The target is phosphoserine phosphatase 1 from Planctomycetia.

Target sequence: MIRSATLTRVLLIRPGATDFDDQGRMKGCLDMPLSSRGAEQAALLAKELASVSVKTIYSSPCESARETAKRLADEQRAAGREVKVKIIDAFKNLDHGLWHGKLIDEVRRNHPKVYRQGVERPDEFCPPGGEPVAGAKARVDKALRKCLKKGRDNVVAMVIPEPLASVVQCLLSGEDLASVWKSETDSASWSMIETEM

Starting minibinder sequence: MKTILKISVYPVGDKWKLFYRVLDEDGKKVIDKGIIERDTKEELEKIADEIIEAYPEVIKVETKIADEEKGVIISEETRNN

Folding the sequences together gives this model.
């Protein structure tokens, strides 16, 4: 049996914004609900994506992802579709160690060398005490392979916070990672990715 | 029913928020949740203790508190009652 003969389409979705995204703070694995702006984003996003039929929405365990996934599922069901939402623990965001809650503007002003490393070598960036990208790649790759075994001939949606969403995009498409700082607070964006994984 | 309690404490502007969830044992279903705002982290740490005591049936408590020096302080407690 040759698995490479079947392509799966992944709708990769960043959740609506949290309070830390609104403040320009690194959220890491610190869990919080959608901000007011994030809730508006998620509602608009769910309506925009309602035209795409999905049977399964995989979500990070974080609350902003769950709230975004719920709105996506509600719009799918309003369109008459059966959809399941499944929480995947391996989609928990990167641990930013000592840098949880740190203002990105303060890093840029006070630590310009470190800031530059996150721009130029995002895949090597690891806050002190944090989770290296390689470790995140390993746990996510395993989870992606399990999720995608079930997605043949359908679009599979995944709601994953940044920067982990960029790691997922890299694994699915082979594209290089974006700047740590640019991706960290990205919210309510999505990509459609075809993969042989 | 066995449940898990998760608490986050984090700054928002000049204030602080505490967000908590009570989940089923597998972490899949949210049974209860709430958010509380106060002027100081210390007030919310005290409230976190009160919330933990208000849910004696939970089998696990996970607390994540934003901290200027350590980034985040993560505590886990397992109960067998």
């Amino acid at each position: 049996m040759i698995r490479s003969a079947t392509l799966t389409r992944v709708l990769l979705i960043r959740p609506g914004a949290t309070d830390f995204d609104d403040q320009g703070r690194m959220k890491g694995c610190l869990d919080m609900p959608l901000s007011s702006r994030g809730a508006e984003q998620a509602a608009l996003l769910a309506k925009e994506l309602a035209s795409v039929s999905v049977k399964t929405i995989y979500s990070s365990p974080c609350e902003s992802a769950r709230e975004t996934a719920k709105r996506l599922a509600d719009e799918q069901r309003a369109a008459g579709r059966e959809v399941k939402v499944k929480i995947i623990d391996a989609f928990k965001n990167l641990d930013h160690g000592l840098w949880h809650g740190k203002l990105i503007d303060e890093v840029r002003r006070n630590h310009p060398k470190v800031y530059r490393q996150g721009v130029e070598r995002p895949d090597e960036f690891c806050p002190p005490g944090g989770e290296p990208v390689a470790g995140a790649k390993a746990r996510v790759d395993k989870a992606l392979r399990k999720c995608l075994k079930k997605g043949r001939d359908n679009v599979v949606a995944m709601v994953i916070p940044e920067p982990l969403a960029s790691v997922v995009q890299c694994l699915l498409s082979g594209e290089d990672l974006a700047s740590v700082w640019k991706s960290e607070t990205d919210s309510a964006s999505w990509s459609m990715i075809e993969t042989e994984m | 029913m066995k449940t898990i309690l998760k608490i986050s404490v984090y700054p928002v502007g000049d204030k602080w928020k505490l967000f908590y969830r009570v989940l089923d044992e597998d972490g899949k279903k949210v049974i209860d949740k709430g958010i509380i705002e106060r002027d100081t982290k210390e007030e919310l740490e005290k409230i976190a203790d009160e919330i933990i005591e208000a849910y004696p049936e939970v089998i696990k408590v996970e607390t994540k508190i934003a901290d200027e020096e350590k980034g985040v302080i993560i505590s886990e407690e397992t109960r067998n009652n």

All structures and binding effects described here were computed, not measured.

The first variant changed the binder from S to Q at position 8, V to I at 12, F to Y at 19 and K to R at 64. Computed binding fell sharply. In the starting design, these strand residues had all met the target: S8 and K64 hydrogen-bonded to the backbone of its D31 and C29, V12 rested against D19, and F19 against M32, P33 and E63. Larger side chains may have crowded these sites, but no reliable pose emerged, and the starting design remained the reference.

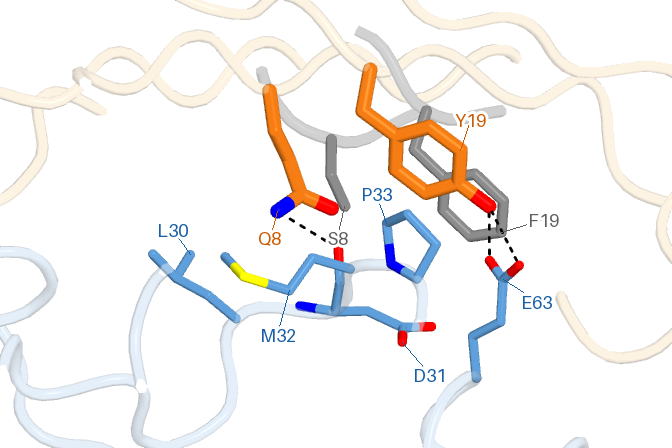
F to Y at position 19 and S to Q at 8 near target L30, D31, M32, P33 and E63, with old side chains gray, new ones orange and target residues blue. Dashes in these pictures mark polar contacts in a single prediction; a bond that most other predictions lack is treated as absent in the text.

Next came P to E at position 11, F to L at 19, K to E at 70 and G to M at 71. The predicted effect was strongly negative, and the complex could not be modelled with confidence. Binder P11, in the first strand, had lain against target F20, a surface that may suit a charged side chain poorly, while positions 70 and 71 only grazed the target loop around L98. No single mutation could be blamed, and none was kept.

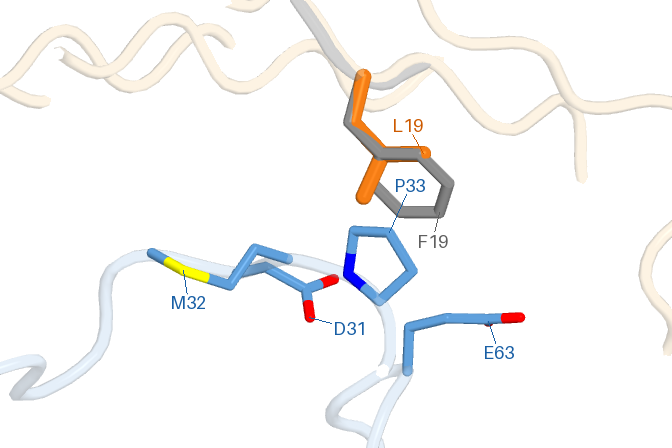
F to L at position 19, overlaid on the reference pose, with target D31, M32, P33 and E63.

K to Q at position 28 was predicted to strengthen binding. This binder loop residue kept its hydrogen bond to the backbone of target I87, lost its backbone bond to R66, and now leaned against I87. Binder R21 also lost its links to target P61 and E63, along with its proximity to the like-charged R66. Less positive charge near R66 may have been the benefit. The variant became the reference.

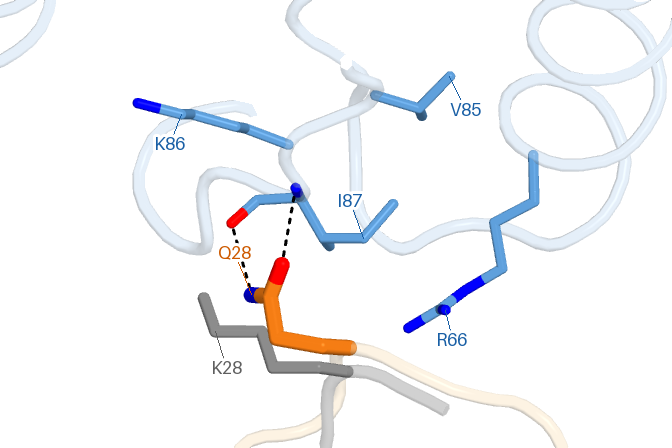
K to Q at position 28, with target R66, V85, K86 and I87.

F to L at position 19, this time alone, left computed binding about the same. In the binder's second strand, phenylalanine had covered target P33 and E63, whereas leucine reached D31, M32 and E63. An aromatic ring thus seemed unnecessary, although the reference kept it.

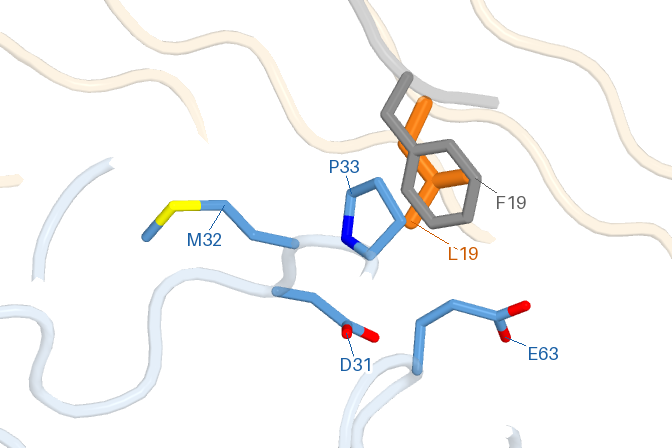
F to L at position 19, with target D31, M32, P33 and E63.

Combining K to R at positions 17 and 33, K to E at 64 and E to Y at 69 was expected to hurt badly. Binder K17 had formed a salt bridge with target D19, and K33 with E63 and E67. Arginine preserves charge but alters geometry, and glutamate at 64 could not donate lysine's hydrogen bond to the target C29 backbone. With no dependable pose, the cause remained open, and the variant was dropped.

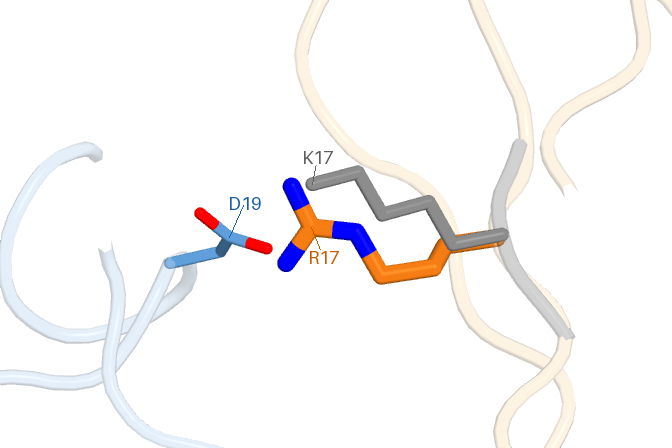
K to R at position 17, superimposed on the reference pose, with target D19.

With K to Q at position 64, computed binding went up. Lysine, in the binder's fourth strand, had bonded to the backbone of target C29. Glutamine bonded to the backbone of both C29 and D31 and nestled against L30. Its amide can donate and accept hydrogen bonds, which probably suited this exposed loop backbone. Q64 was carried forward.

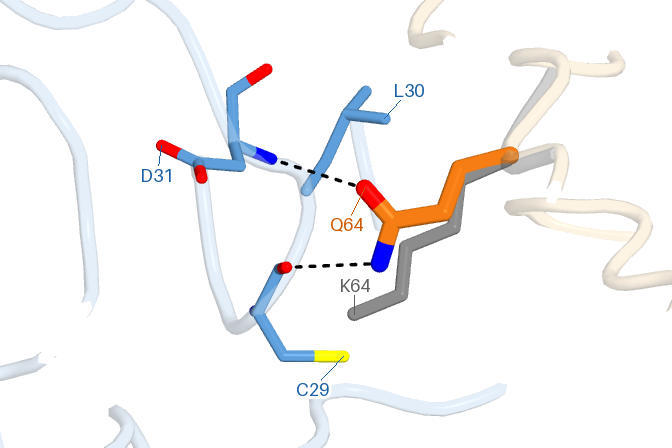
K to Q at position 64, with target C29, L30 and D31.

F to M at position 19 had a roughly neutral predicted effect. Flexible methionine retained the contacts with target P33 and E63 and added D31 and M32. Binder R21 regained a salt bridge to target E63 but again approached R66, so gains and costs may have cancelled. The reference was unchanged.

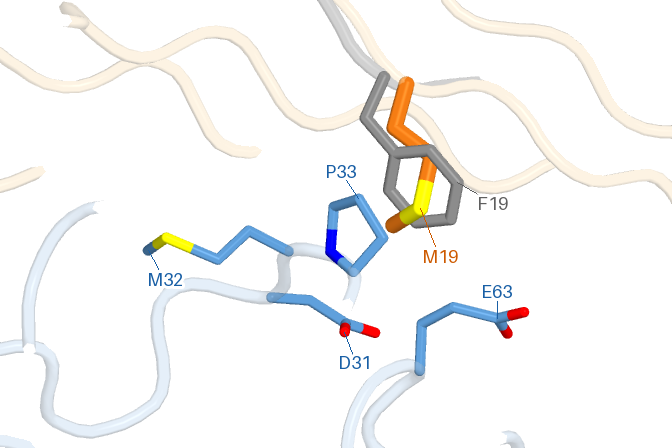
F to M at position 19, with target D31, M32, P33 and E63.

G to T at position 13, F to R at 19, L to T at 23 and Q to V at 28 were together predicted to weaken binding greatly. Binder G13 had hydrogen-bonded through its backbone to target Q23, from a loop that might not accommodate threonine. The variant also put a charge at the site facing target P33 and removed the amide at 28. These were only possible causes, since no credible pose was found, and the variant was set aside.

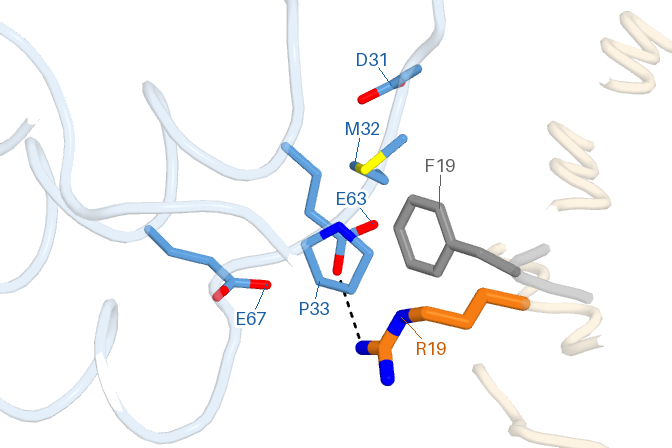
F to R at position 19, with target D31, M32, P33, E63 and E67.

I to L at position 4, P to I at 11, R to K at 21 and A to W at 66 were jointly expected to help. Binder A66, in the fourth strand, had scarcely reached target L30, but tryptophan lay against F20 and G101 and hydrogen-bonded to the H100 backbone, plausibly filling unused space. Binder K21 kept the salt bridge to target D31 and added one to E63 and a bond to the P61 backbone, though it sat near R66. Binder I11 kept the backbone bond to target Q23 but lost F20, and position 4 made no steady contact. Credit could not be divided, and all four entered the reference.

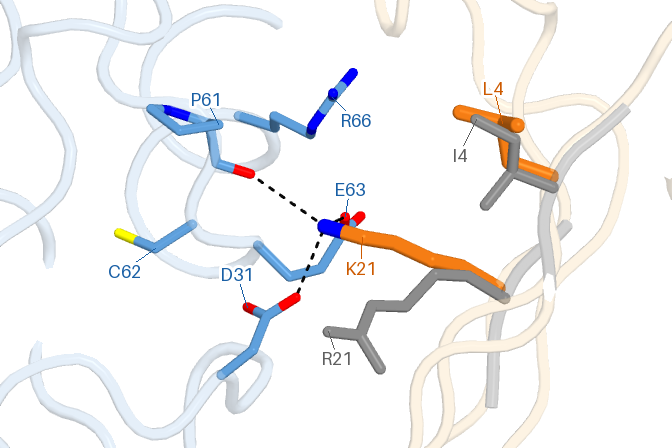
R to K at position 21 and I to L at 4, with target D31, P61, C62, E63 and R66.

Y to V at position 10 sent computed binding far down. From the binder's first strand, Y10 had spread across target D19, F20, L30 and M32. Valine was probably too short to span this largely hydrophobic patch, and no trustworthy pose was obtained. Tyrosine stayed.

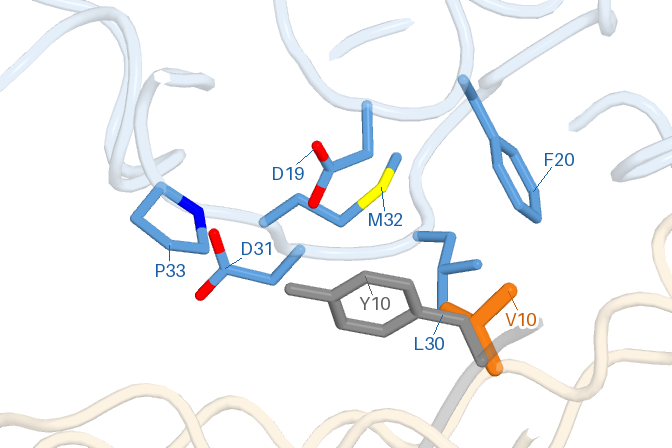
Y to V at position 10, laid over the reference pose, with target D19, F20, L30, D31, M32 and P33.

For Y to A at position 10, the predicted effect was strongly negative. Alanine only brushed target F20 and L30, and the backbone bonds from binder I11 and G13 to target Q23 disappeared. The large ring therefore appeared both to fill the patch and to help seat the neighboring backbone, and it was retained.

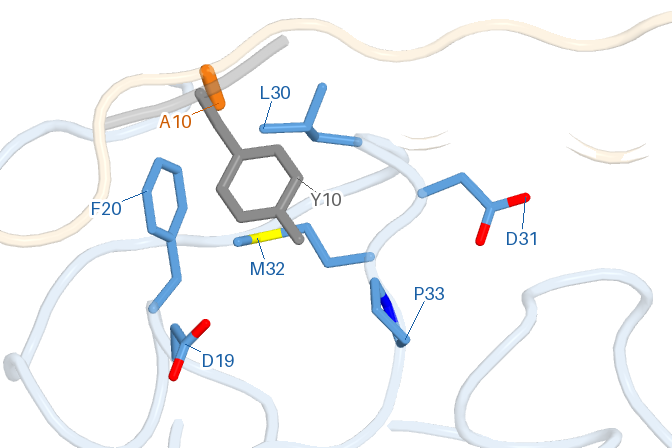
Y to A at position 10, with target D19, F20, L30, D31, M32 and P33.

I to P at position 11, K to R at 21, Q to K at 28 and Q to E at 64 were predicted to weaken binding. Binder R21 lacked lysine's links to target E63 and P61, and E64 lost the bond to the C29 backbone, as might be expected without an amide donor. Binder P11 regained target F20 and K28 formed a salt bridge with D89, but these gains apparently did not compensate. The reference stood.

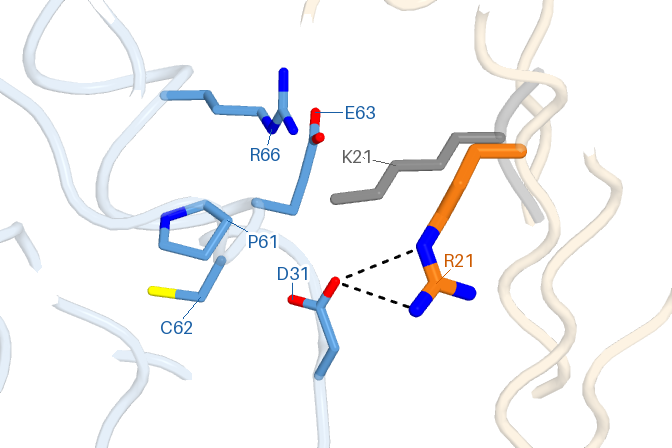
K to R at position 21, with target D31, P61, C62, E63 and R66.

Another variant combined F to L at position 19, K to L at 29, V to G at 30 and G to V at 71. Computed binding dropped steeply, leaving the pose uncertain. Since L19 had been tolerated alone, suspicion fell on the others: glycine removed binder V30's loop contact with target R66, and valine at 71 may have crowded the target loop around L98. None was adopted.

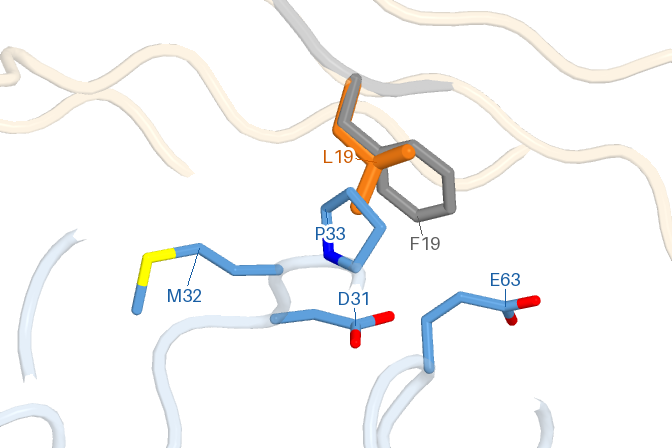
F to L at position 19, placed on the reference pose, with target D31, M32, P33 and E63.

E to R at position 69 made little difference to predicted binding. Either side chain in this binder loop only skimmed target L98, which probably explained the indifference to charge reversal. The reference kept E69.

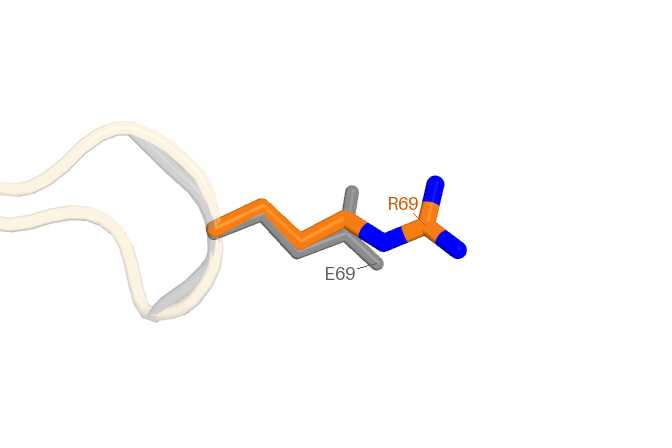
E to R at position 69, with no target residue close enough to be drawn.

K to L at position 70 was expected neither to help nor to hurt. Both residues, in the binder's fifth strand, stayed at the fringe of target G97 and L98, so leucine apparently found little surface to bury. K70 remained.

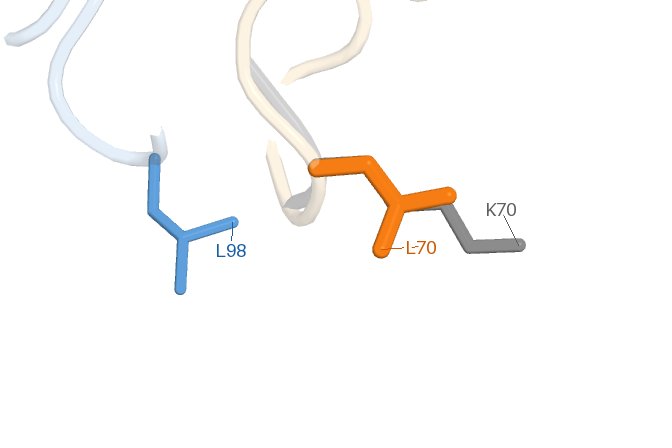
K to L at position 70, with target L98.

After W to Y at position 66, computed binding held about level. Tyrosine lost the hydrogen bond to the target H100 backbone but lay against F20, H100 and G101, suggesting that aromatic coverage mattered more than that bond. W66 was retained.

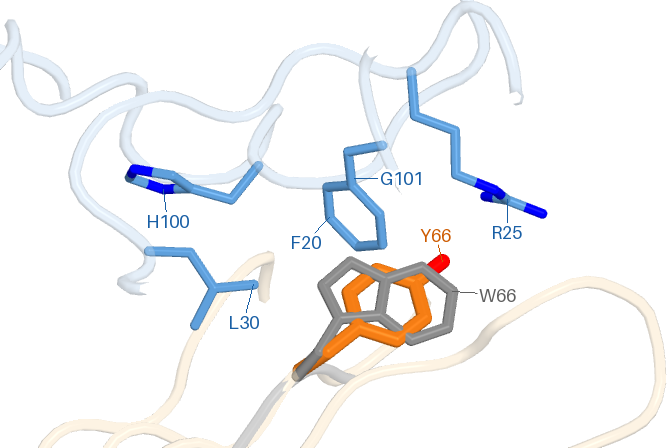
W to Y at position 66, with target F20, R25, L30, H100 and G101.

The best design overall carried L4, I11, K21, Q28, Q64 and W66. It had a confidently modelled interface and was predicted to bind far more strongly than the start.

Final sequence: MKTLLKISVYIVGDKWKLFYKVLDEDGQKVIDKGIIERDTKEELEKIADEIIEAYPEVIKVETQIWDEEKGVIISEETRNN

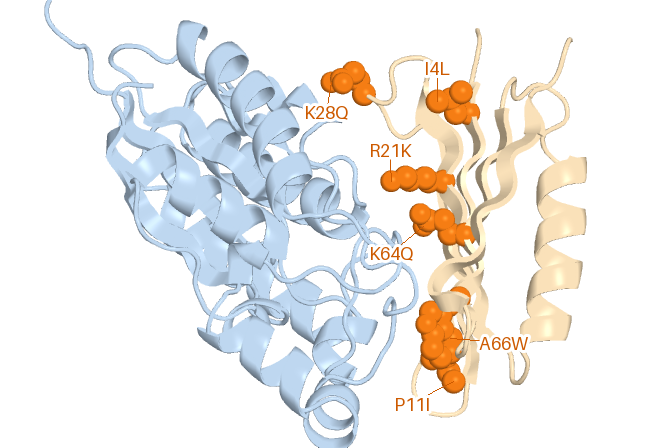
The final complex, with the target pale blue, the binder pale orange and side chains that differ from the start as orange spheres.

Against this target, the predictions favor a large ring at binder position 10, covering target F20, L30 and M32, and glutamines at 28 and 64, bonding to target backbone at I87 and at C29 and D31. Tryptophan or tyrosine suits position 66, beside target F20 and H100, while phenylalanine, leucine or methionine serves at 19. Binder lysines 17, 21 and 33 complement target D19, D31, E63 and E67, and the backbone at 11 and 13 engages Q23, although these contributions were not isolated. The predictions argue against small side chains at 10 and lysine at 28 or 64, and showed no gain from the substitutions at peripheral positions 69 and 70.